# Shaping a minibinder for HrcA

The target is the heat-inducible transcription repressor HrcA from the Bacteroidota/Chlorobiota group, possibly one domain of it: MSFMEYPELSQREKEVLQFIIQDFIKTASPVASRSLVSHHQLNVSSATVRNAMNSLETKGFLDHPHTSAGRVPTDMGYRFYVHSLMHYDRLTRQEQQQLDRITARFSNDIDDGVITAARLLARLSNLLAVVVAPKLANGIFNKLEIISLSSTRLLIVLTIQSGLAKTVNIEVESEISRGDLDRASAFLNDRLQGQKLSDIARHIADMLRDYEYEDRSGLVRVFIDSADTIFEDQHVRKFHFGGAEYIAMQPEFSDLSQYRSIVELIEDEDMIIHLLENQERGVSDSEVRVRIGSEHNIQQIEQCSVVSASYTLGSVTGTIGLVGPKRMNYPRMIALVEQLANRFNKAKFDY

The starting design is an 82-residue minibinder: MIYSFDDDTGIKKAEVEEDEDGNITATAEFPDGEIVLSKSSDGSMSLEFNGEPARVLSESALPRLLRQIKSFVLAEQRAALQ

Folding the sequences together gives this model.
């Protein structure tokens, strides 16, 4: 995205392109030169605006749909608008207050907070919102707690420094005394404190070697043998959606084949993760990333644009994003995603 | 946002109920049994597995377990609606 080869645009061409995109975002209708002049009260004739529109079309920024005399933006037109022409947008005070409430939910229940964030983002944008959960394997060990359910079953509650937790059911061959459970628990917490879960999974045998020989219960061996189950993610990333009903109402998805593409996206976990997190290096000027239409290199969703950002919960990172038509209100969608990501990043956690 | 338990032995079903007095009962079904986590209105907590008291080494584990059961229920409900 830092590499750009655009035809040079005059100031008039830039202004006309900006106004066309602003009007098309609002109306979803091809834009005529006369409507630009009247809507934006321009000091030039329709003929002058039409000449600029023709030049923009020749340069690849506008397209001429078969059924209309007006013009619509191309993917290149949208990209130039996002990169060079659009103005910053601000959320309303009410919207900011709604986002602030998400931070409070993180303090009480991180998982509910993330799910609620996806729903709120969808409602405020009228688009499909996606929140991708962080990988626990990248988290820092905080605490491990043991519950003995029966003579052969233990429930392990593992917490990382973000406050996120995982519970694992482990089978043991025979009942372990309370004294042995206490000693093993204390040892494990002492040795694993502050370690990255993926490092624990990889090196647990070395980390626990000196106690393994003293462990009469065999519990340390069980942890070593079950390390992948306990300290690694066993599944493809988890994510939550909101707003499938909102995106289905967009004019662009009235066609059955276009609507089906959105349904297929929602059902394909790998595609969503690829779409939201497959980013080029060098997007250093903004935490928020925008992918427009053909930039995805996925024909099924060439009708869509994506606005996404990374968020951090303590030591782990996830992704939030919006998926919608290419005519989305980019300044507002960027502001929503940015402000929500900032709230995630500032959230305080009670371990 | 439910992170998986063991794939073969993770939570299959869970419920959380609160009565008029503020007492909370959370149940979670595992392949080999069911836990019942109770929190009275005064904050005291207890945990049973298949009707028998579980041995809890640290009382701080119970509020965390309750939070995870609540998170599972919320995620399951939202997945069913999405």
């Amino acid at each position: 995205m830092s590499f750009m080869e655009y035809p040079e645009l005059s100031q008039r061409e830039k202004e006309v392109l900006q106004f066309i995109i602003q009007d098309f975002i609002k109306t979803a209708s091809p834009v005529a030169s006369r409507s630009l002049v009247s809507h934006h009260q321009l000091n030039v004739s329709s003929a002058t605006v039409r000449n600029a529109m023709n030049s923009l079309e020749t340069k690849g920024f506008l397209d001429h749909p078969h059924t209309s005399a007006g013009r619509v933006p191309t993917d290149m037109g949208y990209r130039f608008y996002v990169h060079s022409l659009m103005h910053y947008d601000r959320l309303t005070r009410q919207e900011q207050q709604q986002l602030d409430r998400i931070t409070a939910r993180f303090s009480n229940d991180i998982d509910d907070g993330v799910i609620t964030a996806a729903r709120l983002l969808a409602r405020l944008s009228n688009l499909l919102a996606v929140v991708v959960a962080p990988k626990l394997a990248n988290g820092i060990f905080n605490k491990l707690e043991i519950i003995s359910l029966s003579s052969t079953r233990l429930l392990i509650v593992l917490t990382i420094q973000s406050g996120l937790a995982k519970t694992v059911n482990i089978e043991v061959e025979s009942e372990i005394s309370r004294g042995d459970l206490d000693r093993a628990s204390a040892f494990l917490n002492d040795r694993l404190q502050g370690q990255k879960l993926s490092d624990i999974a990889r090196h647990i045998a070395d980390m626990l070697r000196d106690y393994e020989y003293e462990d009469r219960s065999g519990l340390v061996r069980v942890f070593i043998d079950s390390a992948d189950t306990i300290f690694e993610d066993q599944h493809v990333r988890k994510f939550h959606f909101g707003g499938a009903e909102y995106i289905a109402m967009q004019p662009e998805f009235s066609d059955l084949s276009q609507y089906r593409s959105i349904v297929e996206l929602i059902e394909d976990e790998d595609m969503i993760i690829h779409l939201l997190e497959n980013q080029e290096r060098g997007v250093s000027d903004s935490e928020v990333r925008v992918r427009i239409g053909s930039e995805h290199n996925i024909q099924q969703i060439e009708q869509c644009s994506v606005v996404s950002a990374s968020y951090t919960l303590g030591s782990v990172t996830g992704t939030i994003g919006l998926v919608g038509p290419k005519r989305m209100n980019y300044p507002r969608m960027i502001a929503l995603v940015e402000q929500l990501a900032n709230r995630f990043n500032k959230a305080k956690f009670d371990y | 946002m439910i992170y998986s338990f063991d794939d073969d032995t993770g939570i299959k079903k869970a419920e959380v109920e609160e009565d008029e007095d503020g007492n909370i009962t959370a149940t979670a079904e595992f392949p080999d049994g069911e836990i019942v986590l109770s929190k009275s209105s005064d904050g005291s907590m207890s945990l049973e597995f298949n009707g028998e008291p579980a041995r809890v080494l640290s009382e701080s584990a119970l509020p965390r377990l309750l939070r995870q059961i609540k998170s599972f229920v919320l995620a399951e409900q939202r997945a069913a609606l999405q």

The site centers on target strands bearing nonpolar Ile147, Leu149, Leu155 and Val157, bordered by charged Lys143, Glu145 and Arg153. Target helices contribute Asp112, Arg178, Leu181 and Asp182. Below, three-letter names denote target residues unless assigned to the binder.

All structures and binding effects here come from a computer model's assessment of the interface, not from measurement.

## 1. Positions 32 and 71

Binder Asp32 forms a salt bridge with Arg153, while binder Ser71 grazes Asp109 and Asp111. What happens if we change aspartate 32 to glutamine and serine 71 to lysine?

The pair ranks worse than the start. No reliable pose emerges, though removing the charge facing Arg153 may contribute.

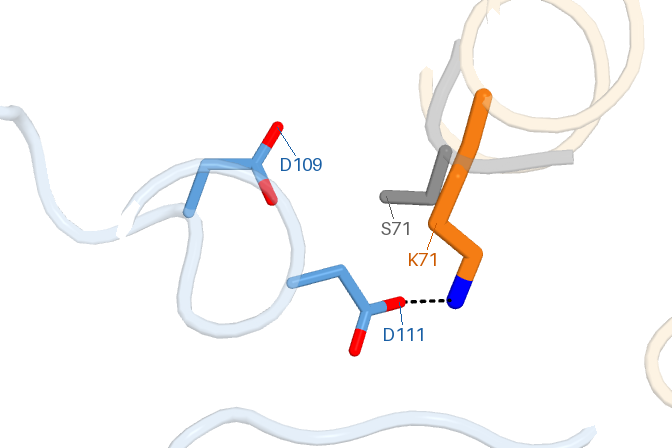
Serine 71 to lysine near Asp109 and Asp111, with the old side chain gray, the new orange and target residues blue. These views use one predicted model apiece and draw its polar contacts as dashes; only those that persist from model to model count as bonds in the text.

## 2. Positions 57 and 64

Binder Leu57 rests against Ile146, Arg178 and Leu181. Binder Arg64 touches Val157 and bonds with Glu145 and Tyr351, close to positive Lys143. How do leucine 57 to glutamine and arginine 64 to isoleucine fare?

The modelled interface improves, and this becomes the working design. In a shifted pose, glutamine hydrogen-bonds to Asp182, Ser185 and the Ile146 backbone, while isoleucine meets Val157 without repelling Lys143. Binder Asp8 also engages Lys166 and Asn169. Either mutation could be responsible.

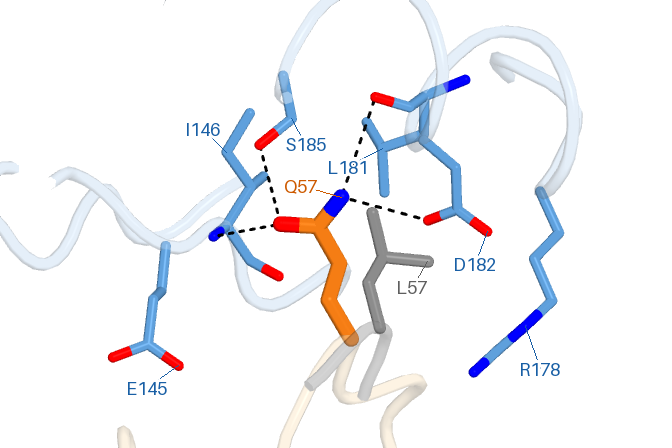
Leucine 57 to glutamine among Ile146, Asp182 and Ser185.

## 3. Positions 62 and 64

On the binder's helix, position 62 brushes Ile147 and position 64 contacts Val157. What about leucine 62 to tyrosine with isoleucine 64 to methionine?

This is strongly disfavored by the calculation. Longer side chains might crowd the target strands, but there is no dependable pose to inspect.

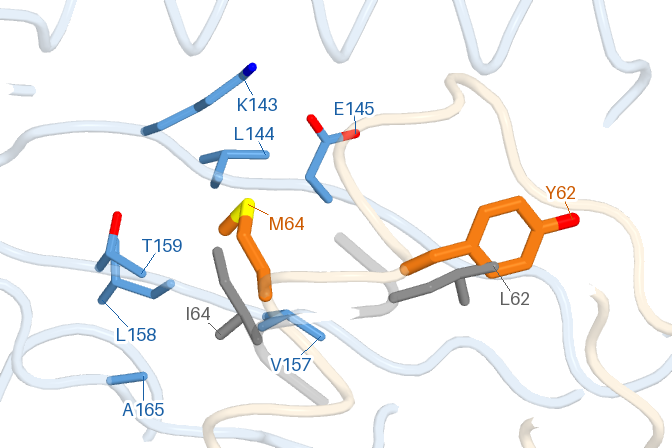
Leucine 62 to tyrosine and isoleucine 64 to methionine, with Glu145 and Val157.

## 4. Positions 32 and 78

Binder Asp32 still pairs with Arg153, and binder Arg78 just reaches His240. Where do aspartate 32 to lysine and arginine 78 to glycine lead?

The design ranks worse. Lysine finds Glu171 but sits near Arg153, the pose moves, and binder Asp8 loses its bonds. Repulsion is a plausible cost, as is placing flexible glycine in a helix.

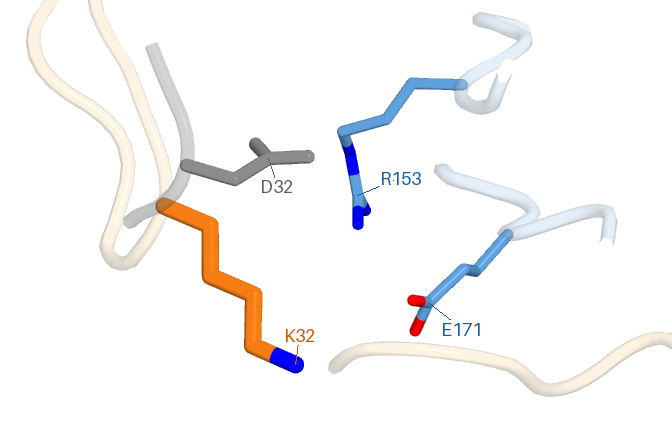
Aspartate 32 to lysine beside Arg153 and Glu171.

## 5. Positions 58 and 62

Binder Ser58, in a loop, hydrogen-bonds to Glu145, while binder Leu62 skims Ile147. What follows from serine 58 to tyrosine and leucine 62 to tyrosine?

The modelled interface deteriorates. The first ring leans on Glu145 without the hydrogen bond, and the second finds no lasting partner. A pose shift that strips contacts from binder Asp8 and Thr9 probably adds to the cost.

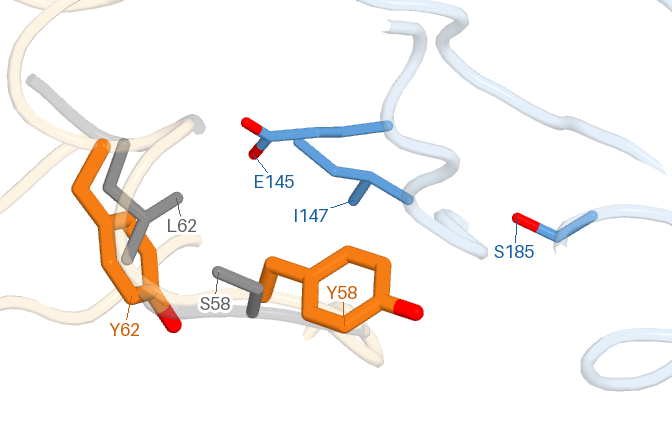
Serine 58 to tyrosine and leucine 62 to tyrosine, with Glu145 and Ile147.

## 6. Positions 4 and 57

Binder Ser4 has no stable partner, whereas binder Gln57 bonds to Ile146, Asp182 and Ser185. How do serine 4 to methionine and glutamine 57 to isoleucine compare?

They rank worse. Methionine hardly reaches Thr167. Isoleucine nestles against Ile146, Arg178 and Leu181, but its side chain cannot hydrogen-bond, which may matter beside Asp182 and Ser185.

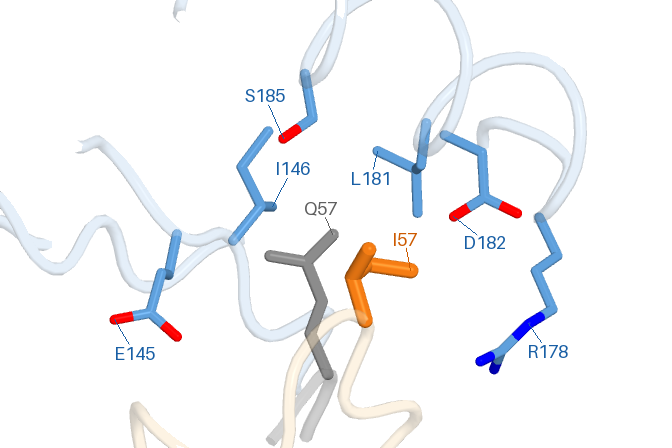
Glutamine 57 to isoleucine near Ile146, Leu181 and Asp182.

## 7. Positions 55 and 57

Binder Arg55 bonds to Ser148, Glu175 and Ile176, along the loop from binder Gln57 and its polar partners. Suppose we change arginine 55 to tyrosine and glutamine 57 to serine?

The ranking is essentially unchanged. Tyrosine lies against Arg178 and Leu181 and bonds to Asp182, while serine retains only Ile146. Gains and losses may cancel, and neither mutation is kept.

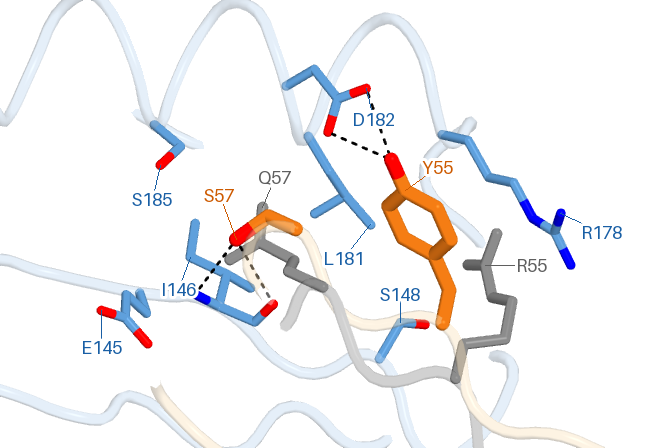
Arginine 55 to tyrosine and glutamine 57 to serine, with Ile146, Arg178 and Asp182.

## 8. Positions 2 and 74

Binder Ile2 touches Lys238, and binder Leu74, on the helix, has no consistent contact. What do isoleucine 2 to asparagine and leucine 74 to arginine do?

They are favored by the calculation and join the working design. Asparagine has no steady partner here, but arginine pairs with Asp109, and binder Arg78 with Asp112. Matching this acidic patch is the likely benefit, though neither mutation is tested alone.

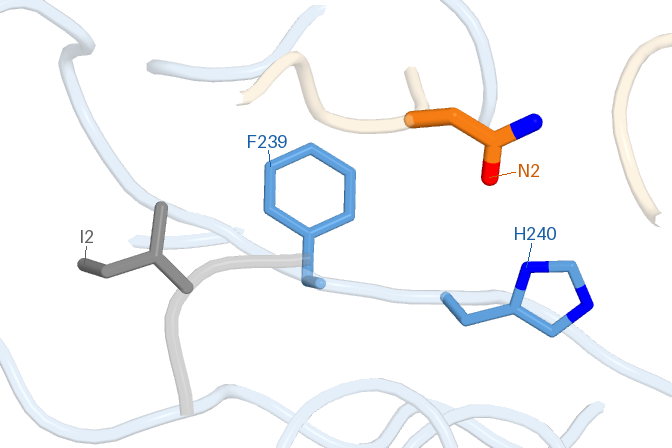
Isoleucine 2 to asparagine near Phe239 and His240, with the old binder overlaid on the new pose.

## 9. Positions 3 and 57

Binder Tyr3 lies against Asp111 and Lys238, and binder Gln57 retains its hydrogen bonds. What comes of tyrosine 3 to isoleucine with glutamine 57 to valine?

The modelled interface deteriorates sharply. Isoleucine only brushes the strand around Val168, valine gives up the bonds to Asp182 and Ser185, and binder Phe30 leaves Leu155 and Asn169. These losses probably compound.

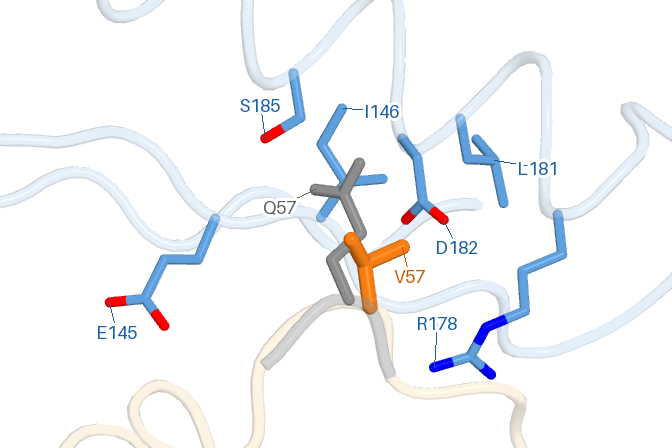
Glutamine 57 to valine beside Ile146, Asp182 and Ser185.

## 10. Positions 3 and 8

Binder Asp8 shares a backbone hydrogen bond with Asn169, while binder Tyr3 meets Asp111 and Lys238. What if tyrosine 3 to isoleucine accompanies aspartate 8 to glycine?

This variant ranks worse. Isoleucine touches Lys238 and Phe239 but not Asp111, and glycine loses the backbone bond. The missing ring or a looser loop could explain it.

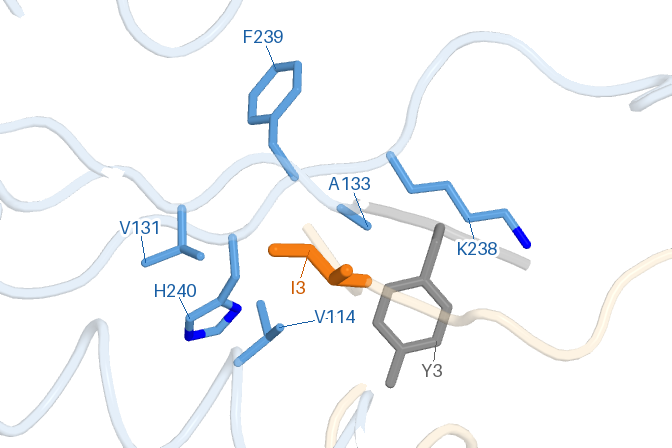
Tyrosine 3 to isoleucine near Lys238 and Phe239, with the old binder overlaid on the new pose.

## 11. Positions 64 and 65

Binder Ile64 contacts Val157 and Tyr351, and binder Leu65 covers Leu155. How are isoleucine 64 to leucine and leucine 65 to arginine received?

They rank far worse. No trustworthy pose results, but bringing a charge against nonpolar Leu155 is a reasonable suspect, since burying charge is costly.

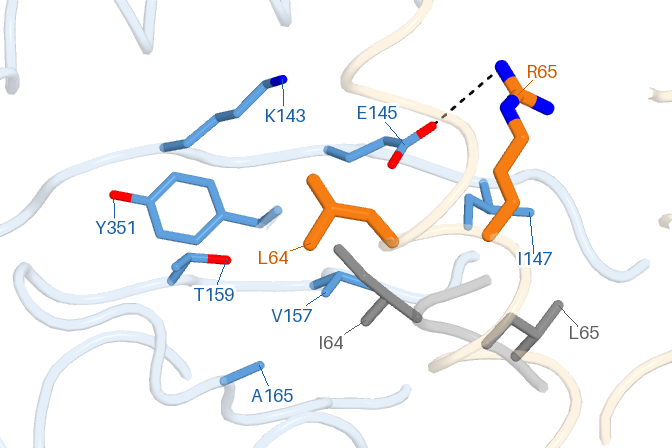
Isoleucine 64 to leucine and leucine 65 to arginine, with Ile147, Val157 and Tyr351.

## 12. Positions 32 and 74

Salt bridges link binder Asp32 to Arg153 and binder Arg74 to Asp109. What is the effect of aspartate 32 to asparagine and arginine 74 to histidine?

The combination is heavily disfavored by the calculation. The binder shifts, asparagine scarcely reaches Arg153, and histidine settles on Ile115. Losing both charge pairs likely drives the decline.

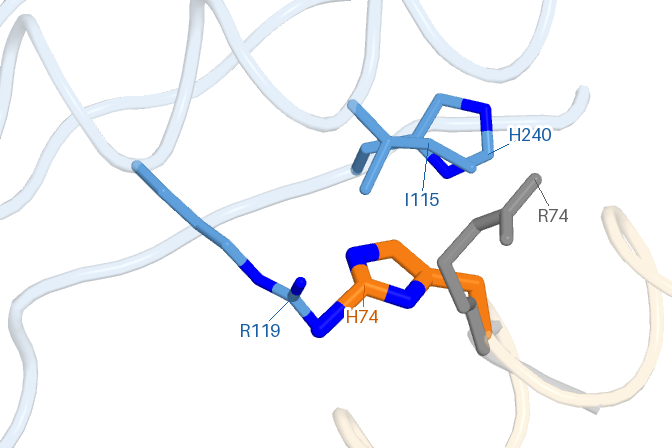
Arginine 74 to histidine near Ile115 and Arg119, with the old binder overlaid on the new pose.

## 13. Positions 55 and 63

Binder Arg55 engages Ser148, Glu175 and Ile176, while binder Pro63 grazes Tyr351. How does arginine 55 to tyrosine do alongside proline 63 to serine?

The modelled interface improves, and the working design takes both. Tyrosine keeps the backbone bond to Ser148 and meets Arg178, Leu181 and Asp182, as in step 7, but now binder Gln57 remains. Serine adds no contact, yet replacing proline may ease the helix.

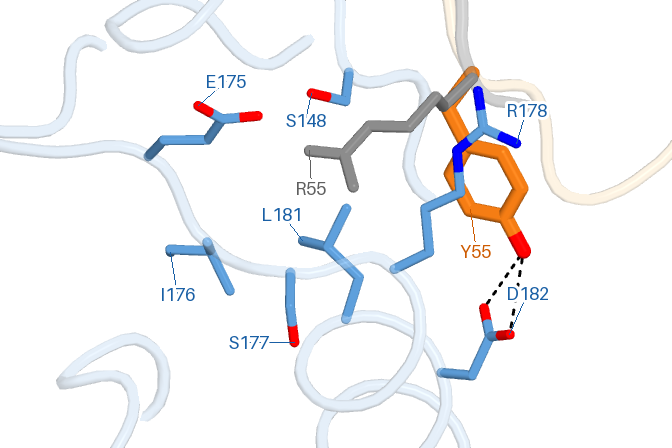
Arginine 55 to tyrosine among Ser148, Arg178, Leu181 and Asp182.

## 14. Positions 64 and 65

Binder Ile64 now touches Val157, Ala165 and Tyr351, with binder Leu65 on Leu155. What should we expect from isoleucine 64 to serine and leucine 65 to phenylalanine?

The result ranks worse. Phenylalanine spreads across Ile147, Leu155 and Thr167, but small, polar serine hardly reaches isoleucine's partners. That loss seems to outweigh the added packing.

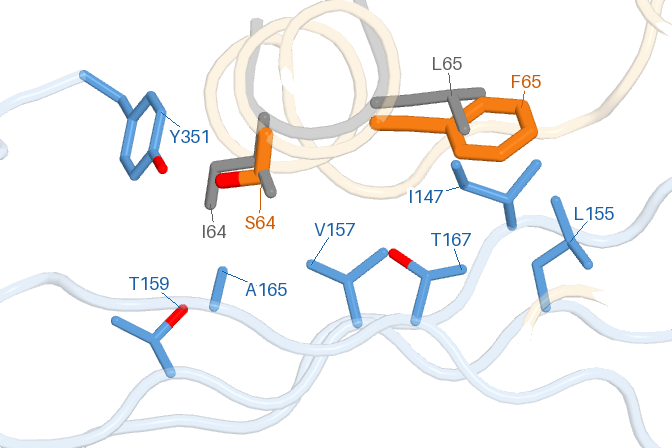
Isoleucine 64 to serine and leucine 65 to phenylalanine, with Leu155, Val157 and Tyr351.

## 15. Positions 57 and 71

Binder Gln57 hydrogen-bonds to Ile146, Asp182 and Ser185, and binder Ser71 to Asp109. Where do glutamine 57 to arginine and serine 71 to asparagine rank?

They rank worse than the working design. Arginine merely skims Asp182, and asparagine touches Asp109 without bonding. A nearby opposite charge apparently cannot replace well-placed hydrogen bonds.

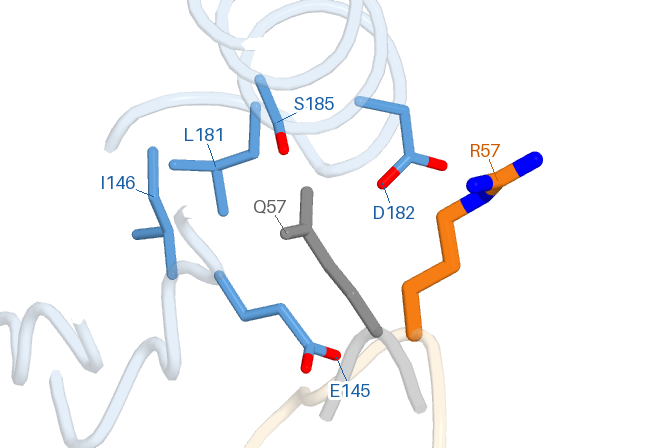
Glutamine 57 to arginine near Ile146, Asp182 and Ser185.

## 16. Positions 57 and 58

Next to that same network at binder Gln57, binder Ser58 bonds to Glu145. What about glutamine 57 to serine with serine 58 to aspartate?

Here the modelled interface deteriorates. Serine seems too short to maintain the network, and aspartate pairs with Lys143 at the price of approaching negative Glu145.

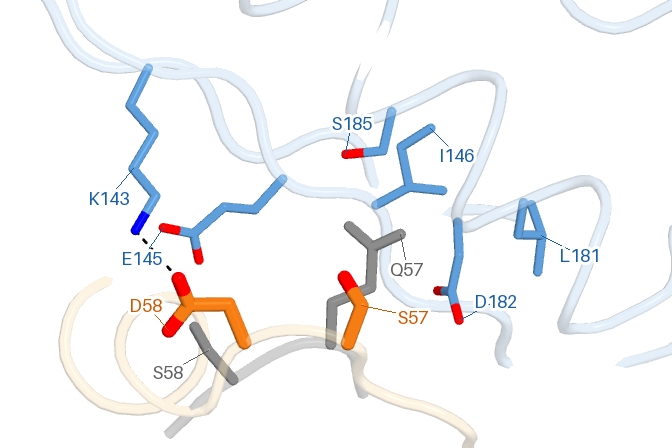
Glutamine 57 to serine and serine 58 to aspartate, with Lys143, Glu145 and Asp182.

## 17. Positions 5 and 8

Binder Phe5 touches Asp111, and binder Asp8 engages Lys166, Val168 and Asn169. What happens with phenylalanine 5 to proline and aspartate 8 to glycine?

The calculation shows no clear preference, so the working design stays. Both positions largely disengage, while binder Tyr3 gains Ile115. The contacts do not readily explain this tolerance.

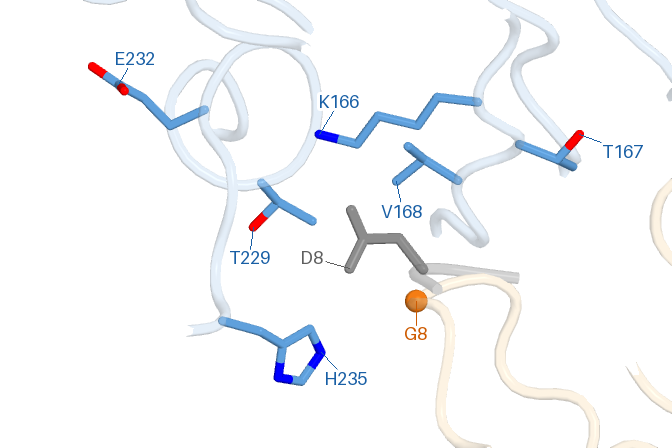
Aspartate 8 to glycine near Lys166, Thr167 and Val168.

## What the target asks of a binder

The best design comes from step 13 and ranks far better than the start: MNYSFDDDTGIKKAEVEEDEDGNITATAEFPDGEIVLSKSSDGSMSLEFNGEPAYVQSESALSILLRQIKSFVRAEQRAALQ

It carries isoleucine 2 to asparagine, arginine 55 to tyrosine, leucine 57 to glutamine, proline 63 to serine, arginine 64 to isoleucine and leucine 74 to arginine. Its interface is confidently predicted, with binder Asn2 now bonding to His240.

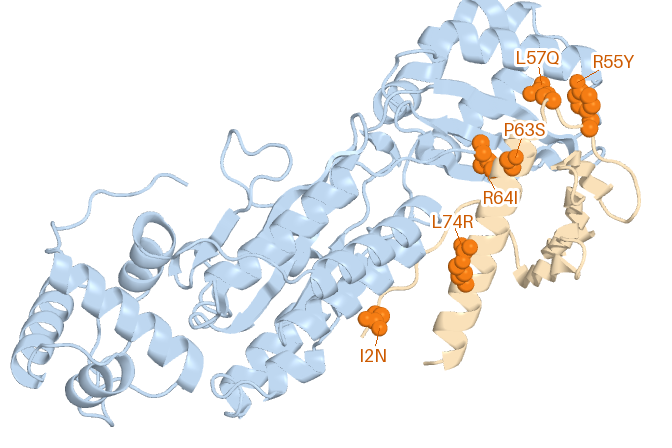
The final complex, with the target pale blue, the binder pale orange and side chains that differ from the start as orange spheres.

Because mutations come in pairs, preferences at single positions are inferences. The predictions favor a nonpolar center, with binder Ile64 and Leu65 over the target's Val157 and Leu155. The binder's unvaried Phe30, Ile35, Leu47 and Phe49 extend this cover to target Ile147 and Leu149.

Around that center, they favor matched polar groups: glutamine at 57 reaching Asp182 and Ser185, tyrosine at 55 against the same target helix, and serine at 58 beside Glu145. They also favor complementary charges, with aspartate at 32 facing Arg153 and arginines at 74 and 78 facing Asp109 and Asp112.

The predictions disfavor variants that remove those salt bridges, put nonpolar residues or arginine at 57, shrink 64 to serine, charge position 65, place tyrosine at 62 or trade binder Tyr3 for isoleucine.